Fitting a nanobody to the ATP-cone domain of NrdR

How can a binder grip a surface where oily and charged side chains lie side by side? Covering nonpolar groups is usually favorable, but covering a charge strips away its water, and something must make up for the loss. This is the problem posed by a largely helical site on the ATP-cone domain of the transcriptional repressor NrdR from Thermosipho melanesiensis. All structures and outcomes here are predictions from computer models, and none has been checked by experiment.

The target sequence is VFVVKKDGKREKFDRAKILNGVMKACEKTNVTLEEIEKLVDDVVNDVQKSGNLEILTLEIGKLVMEKLKKLNGVAYVRFASVYKDFREIDQ

The starting nanobody is EVQLAESGGGLVEPGGSLRLSCAASGRIRSINFMGWGRQAPGKQRELVATIFSSGGTIYVDSVKGRFTISRDNAKNTVYLQMNSLKPEDTAVYYCNANYKDYDGSTYFSWGQGTQVTVSS

Predicted complex (target, then binder):
């Protein structure tokens, strides 16, 4: 699966990048590594189950935010902040 | 290519202690975080402890208060001090690192693993 950025560039889907972003959002919260690992795996599964060969960066960010909102409000706000800046840079 | 070299595993009685070490080497532009995972027989691998470049740490609940992750920046090395060991801690322990390479990509790599056995 390839990730398509807003500028049209493609890169290989990368669990490590998702893990990094979620880990940073959860730093200094009460979220455990168990919860982080499950969230990241759920995102990877959702991407793979779609059957699409390509997915937009924005769509991955939305999946992560949906799951973080249920998990921890502080982590969600932190990730949304980074996601928002990421979207603006990609434009 | 990044290499992660674990050491310090072994056989220990319940209540005992072990200290694991992991040195990272290779072409690393920057490290986002390093840590440890483990895989017990018949179970999936789980993350155990992580230390960020900032110094912050995160643990799995089952090891809080018993395990301490630390690092030596000068040696690109992380340690896991494991106290009050229980038979349930028996697993292969793997070092991990989330890092950027010079190509700008982010990678998450695992070491070869070191066996920890807690048995009377």
């Amino acid at each position: 699966v390839f990730v398509v950025k807003k500028d049209g560039k493609r890169e290989k889907f990368d669990r490590a990048k998702i893990l990094n972003g979620v880990m940073k959002a959860c730093e200094k919260t009460n979220v455990t590594l168990e919860e982080i690992e499950k969230l990241v795996d759920d995102v990877v599964n959702d991407v793979q189950k779609s059957g699409n060969l390509e997915i937009l960066t924005l769509e991955i960010g939305k999946l992560v935010m949906e799951k973080l909102k249920k998990l921890n409000g502080v982590a969600y706000v932190r990730f949304a902040s980074v996601y928002k800046d990421f979207r603006e840079i990609d434009q | 290519e990044v290499q992660l070299a674990e050491s310090g595993g072994g056989l220990v009685e319940p209540g005992g202690s072990l200290r694991l070490s992991c040195a990272a080497s290779g072409r690393i532009r920057s490290i986002n975080f390093m840590g440890w995972g483990r895989q017990a027989p018949g179970k999936q691998r789980e993350l155990v402890a992580t230390i960020f470049s900032s110094g912050g740490t995160i643990y799995v609940d089952s090891v809080k208060g018993r395990f301490t992750i630390s690092r030596d920046n000068a040696k690109n090395t992380v340690y896991l001090q494991m106290n009050s060991l229980k038979p349930e801690d028996t697993a292969v322990y793997y070092c991990n690192a989330n890092y950027k390479d010079y190509d700008g990509s982010t990678y998450f790599s695992w070491g070869q693993g070191t066996q920890v056995t807690v048995s009377s």

Residues are numbered sequentially along each chain, not by an antibody scheme. On the target, L19, M23, C26, L33 and I36 lie among charged residues such as K17, K24, E27, E34 and E37. Each mutant carries one edit to the nanobody and is compared with the current lead, which at first is the starting design.

What happens when F52E puts an acid in the binder's CDR2 loop? The mutant is predicted to bind far worse. F52 rests against the target's M23, K24 and E27, whereas with glutamate the model finds no reliable docking arrangement. The new charge might pair with K24, but it probably pays more for crowding E27 and replacing the nonpolar cover over M23.

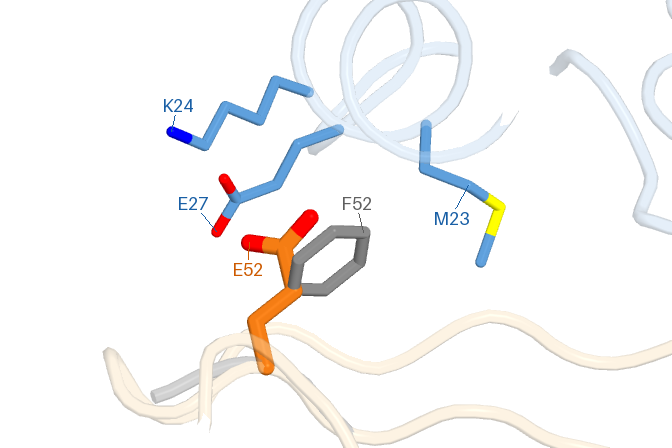
F52E is overlaid on the earlier design's pose near M23, K24 and E27, with the old side chain gray, the new one orange and target residues blue. These views use one predicted model apiece and draw its polar contacts as dashes; the text follows the consensus of the predictions, so the two can differ.

Does N98D, which turns an amide in CDR3 into an acid, fare differently? It is expected to give a weaker binder. N98 hydrogen-bonds to the backbone of the target's A16, and the mutant's placement is uncertain. Aspartate has nearly the same shape, but its side chain cannot donate a hydrogen bond, which may be what this spot requires.

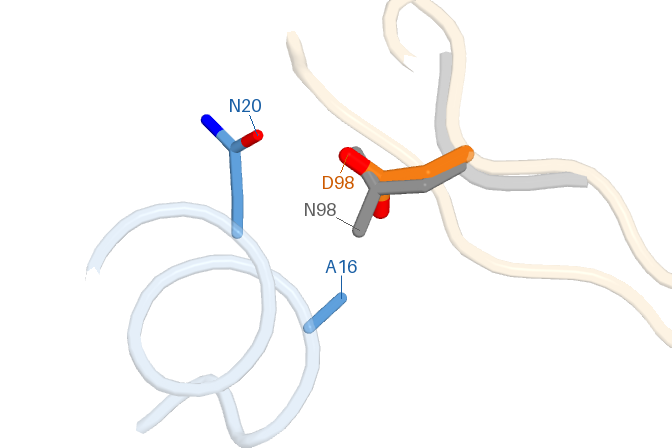
N98D is overlaid on the earlier design's pose beside the target's A16 and N20.

Can I58L, which only moves a branch in a CDR2 side chain, make a difference? This mutant is predicted to bind better, and it becomes the current lead. Isoleucine touches the target's C26, L33 and I36, while leucine keeps C26 and L33 and trades I36 for M23. Branching farther from the backbone seems to suit the shape of this nonpolar patch.

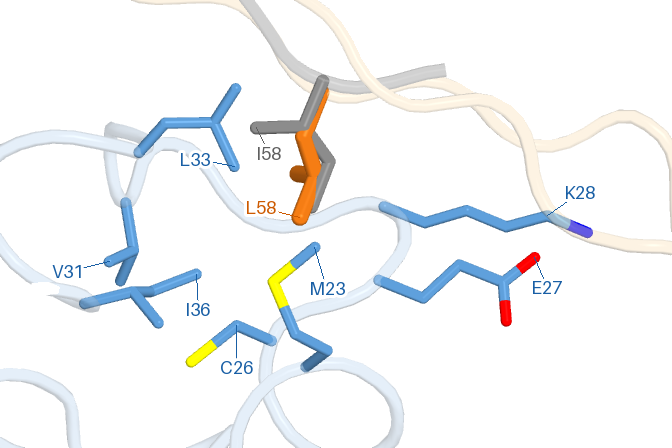
I58L is shown with target residues including M23, C26, L33 and I36.

What about F33S, in CDR1? The edit is predicted to impair binding severely. The binder's F33 lies against the target's L19 and M23, and with serine no convincing complex emerges. A small polar side chain presumably leaves bare the oily surface that the ring covers.

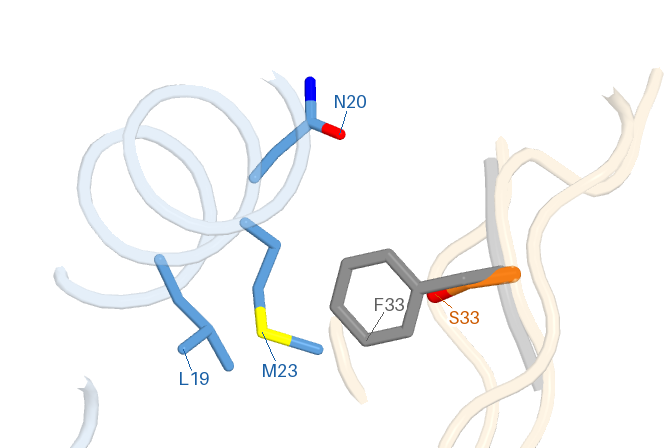
F33S is overlaid on the earlier design's pose near the target's L19, N20 and M23.

How does the lead respond when Y59F removes a hydroxyl from CDR2? Predicted binding is about the same, so tyrosine stays. Either residue forms a backbone-to-backbone hydrogen bond with the target's L33, which needs no hydroxyl. The binder's N32 loses touch with target N20, and its F33 with target L19, at no evident cost.

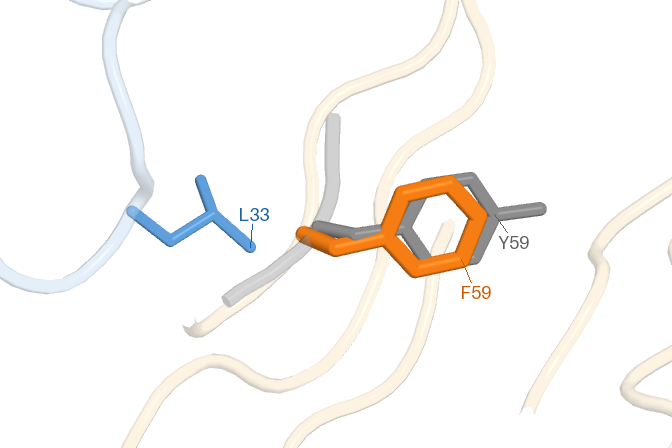
Y59F is shown beside the target's L33.

Would N98D behave differently now that the lead carries L58? This time the mutant is expected to be a much weaker binder. Here the binder's N98 both bonds to the backbone of target A16 and leans on target N20, and aspartate again leaves the docking unresolved. Seeing this in two backgrounds strengthens the case for a neutral amide.

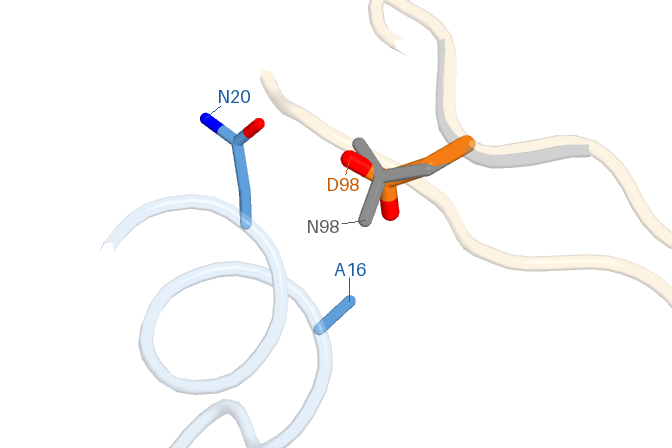
N98D is overlaid on the pose of the L58 design, with the target's A16 and N20.

What if L58V shortens that CDR2 side chain? The mutant is predicted to bind far worse. Leucine spans the target's M23, C26 and L33, but valine yields no dependable fit. Valine branches next to the backbone, as isoleucine does, and has one carbon fewer, so it probably falls short of the patch.

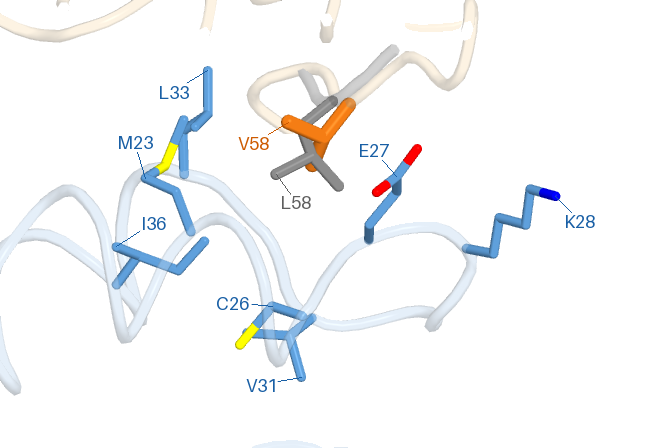
L58V is shown with target residues including M23, C26, L33 and I36.

How does the larger ring of Y59W affect things? It is predicted to improve binding, and the current lead now carries I58L+Y59W. The backbone hydrogen bond to the target's L33 persists, while the binder's T50 loses its contact with L33. Tryptophan gains no target contact, so the contacts do not explain the improvement.

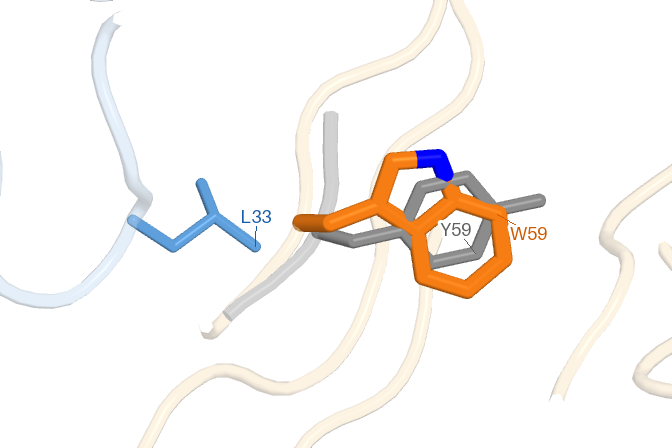
Y59W is shown next to the target's L33.

What follows when G56V gives a CDR2 glycine a side chain? A much weaker binder is expected. G56 only grazes the target's E27 and K28, yet the valine mutant has no well-defined place on the target. There may be no room for a side chain, or the loop may need a backbone bend that glycine adopts easily and valine does not.

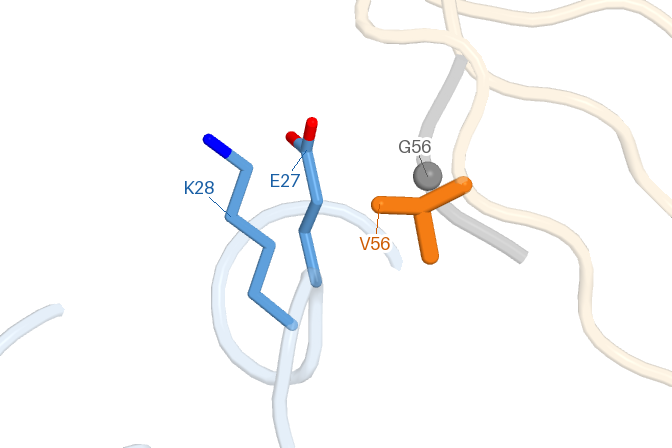
G56V is shown near the target's E27 and K28.

And T57W, one step along the loop? This mutant is predicted to bind far worse. Neither threonine nor tryptophan touches the target consistently. Elsewhere the binder even gains contacts, with N98 bonding to the backbone of target A16 and T106 meeting target K17. The contacts leave this result unexplained, though a bulky ring could disturb the loop.

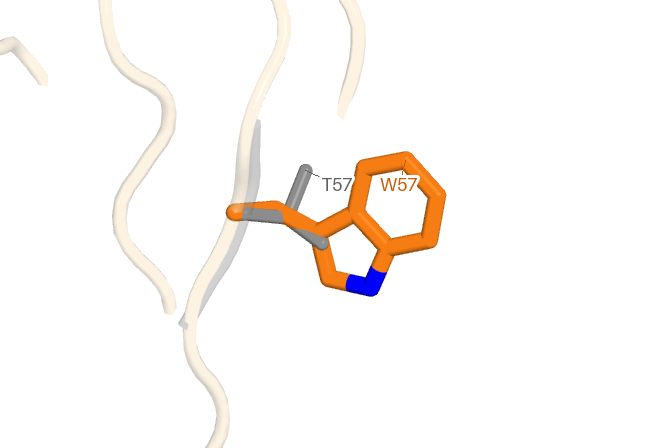
T57W is shown with no target residue close enough to be drawn.

What does F52L do, exchanging a ring for a branched chain? It is expected to make a stronger binder, and it joins the current lead. Leucine keeps phenylalanine's contacts with the target's M23, K24 and E27. The binder's L58 now also reaches target E27 and I36, and its V60 meets target E34, although its N32 parts from target K24. A smaller group that is still nonpolar, unlike glutamate, may let the neighboring residues settle closer.

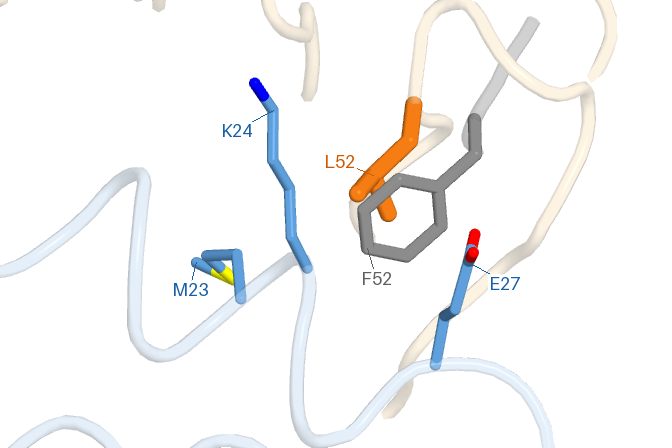
F52L is shown with the target's M23, K24 and E27.

Does removing a CDR3 charge with D103S matter? The mutant is predicted to bind about as well as the lead, which keeps its aspartate. Neither side chain makes lasting contact with the target, so this charge appears to contribute little.

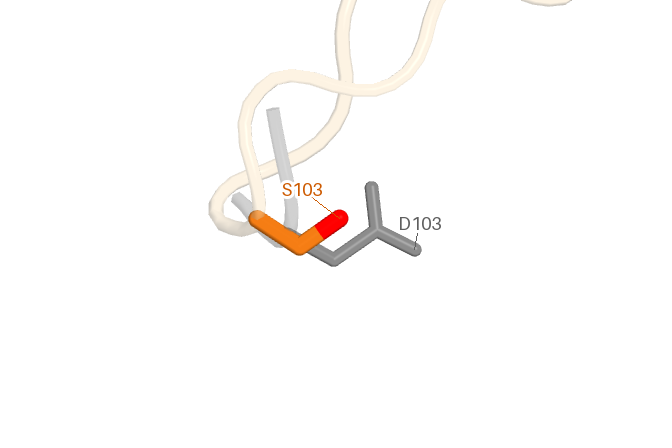
D103S is shown with no target residue near enough to appear.

What about adding a charge to CDR3 with T106K? The edit is predicted to impair binding greatly. T106 sits against the target's A16 and K17, and with lysine the model cannot settle on a complex. Although the target's acidic D14 is nearby, a long, positive side chain may fit poorly against A16 and be repelled by K17.

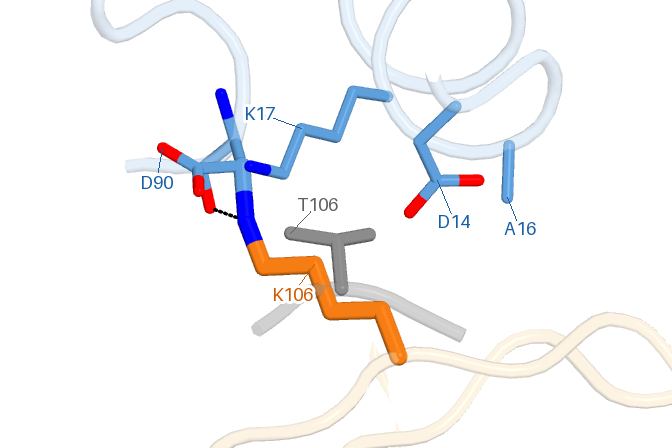
T106K is shown with the target's D14, A16, K17 and D90.

How does S54N, one polar residue for another in CDR2, turn out? The mutant is expected to be a far weaker binder. Asparagine hydrogen-bonds to the target's E27 just as serine does, but the binder's L52 loses target M23 and its L58 loses target E27. The longer side chain may keep its bond only by pushing the loop away, so preserving a hydrogen bond does not guarantee preserving the fit.

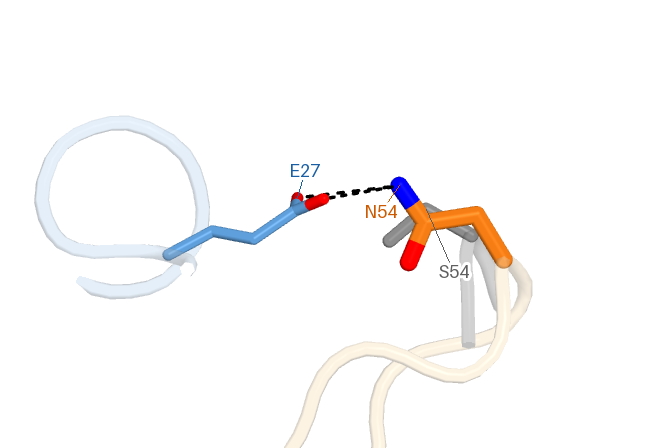
S54N is shown beside the target's E27.

Is the answer for L58V any different with L52 and W59 in place? Again the mutant is predicted to bind far worse. The binder's L58 now touches the target's M23, C26, E27, L33 and I36, while valine once more gives no trustworthy docking. Leucine's reach seems to matter in both backgrounds.

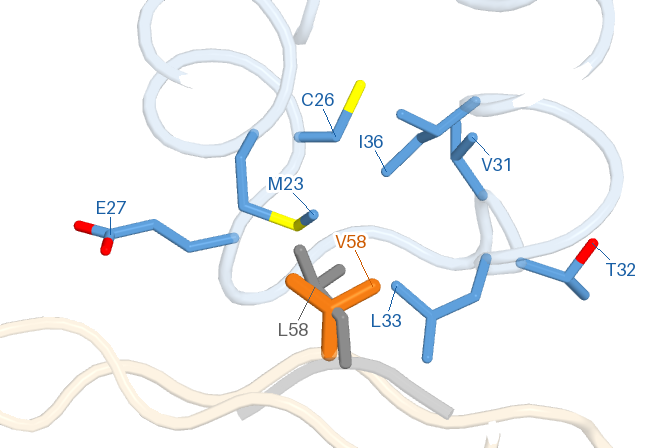
L58V is shown with target residues including M23, C26, E27, L33 and I36.

What happens when F108M replaces a CDR3 ring with a flexible chain? Little change in binding is predicted, and the lead keeps phenylalanine. F108 touches the target's A16 and L19, whereas methionine retains only L19. Nonpolar contact with L19 may be enough here.

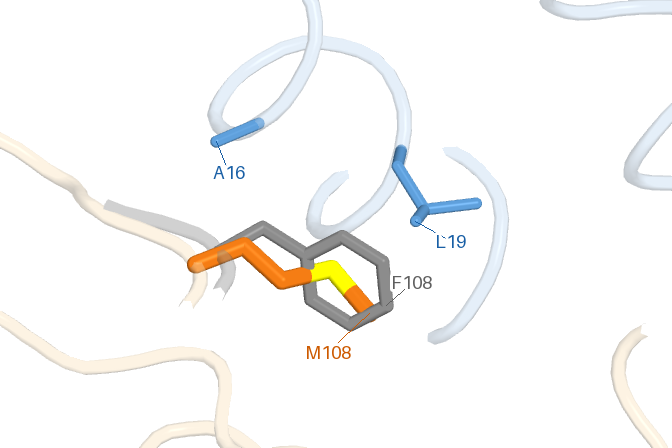
F108M is shown with the target's A16 and L19.

Does the methyl group removed by T106S count for anything? The mutant is predicted to bind worse. Threonine nestles against the target's A16 and K17, but serine merely brushes D14 and A16. Together with the lysine result, this suggests a position that needs a compact side chain with some nonpolar bulk.

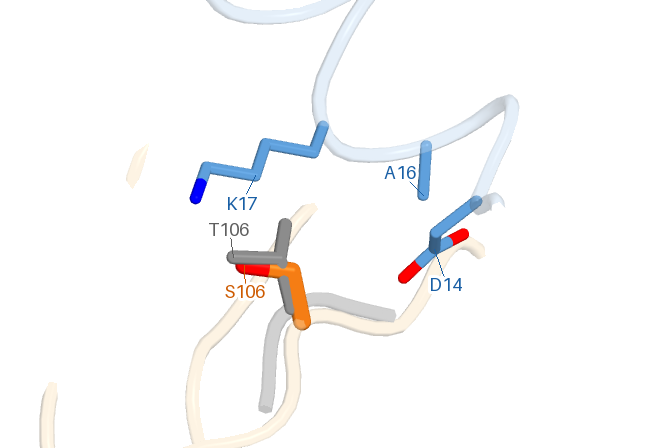
T106S is shown with the target's D14, A16 and K17.

The best design overall carries F52L+I58L+Y59W, all in CDR2. It is predicted to bind far better than the starting nanobody, although confidence in its modelled interface is only moderate.

Its sequence is EVQLAESGGGLVEPGGSLRLSCAASGRIRSINFMGWGRQAPGKQRELVATILSSGGTLWVDSVKGRFTISRDNAKNTVYLQMNSLKPEDTAVYYCNANYKDYDGSTYFSWGQGTQVTVSS

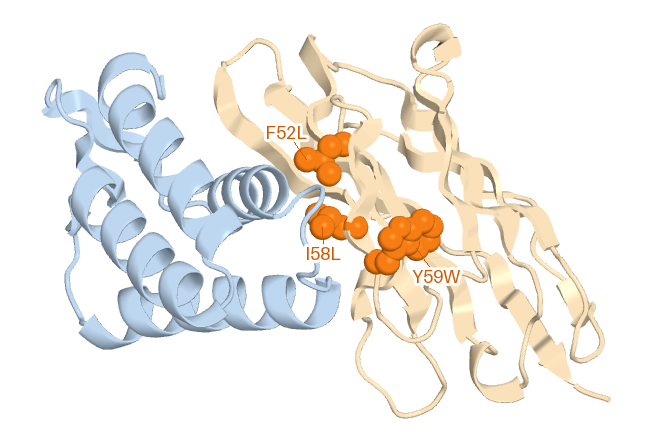
The final complex is shown with the target pale blue, the binder pale orange and the side chains that differ from the start as orange spheres.

So what does this target want from a binder? The predictions favor well-fitted nonpolar cover around its M23. On the binder, that means phenylalanine at 33 over target L19 and M23, leucine at 52 along target M23, K24 and E27, and leucine at 58 reaching from target M23 to C26, L33 and I36. Binder position 108 accepts phenylalanine or methionine against target L19. Tryptophan is favored at binder position 59, whose backbone bonds to target L33, for reasons that remain unclear. The binder's T50, L47 and V60 also meet the target, at M23, L33, E34 and E37, but are not varied here.

Around this core, the predictions favor compact, uncharged residues on the binder: S54 to bond with target E27, N98 to bond with the backbone of target A16, and T106 to sit against target A16 and K17. They argue against acids at binder positions 52 and 98, lysine at 106, the smaller side chains tried at 33, 58 and 106, and the bulkier ones tried at 54, 56 and 57.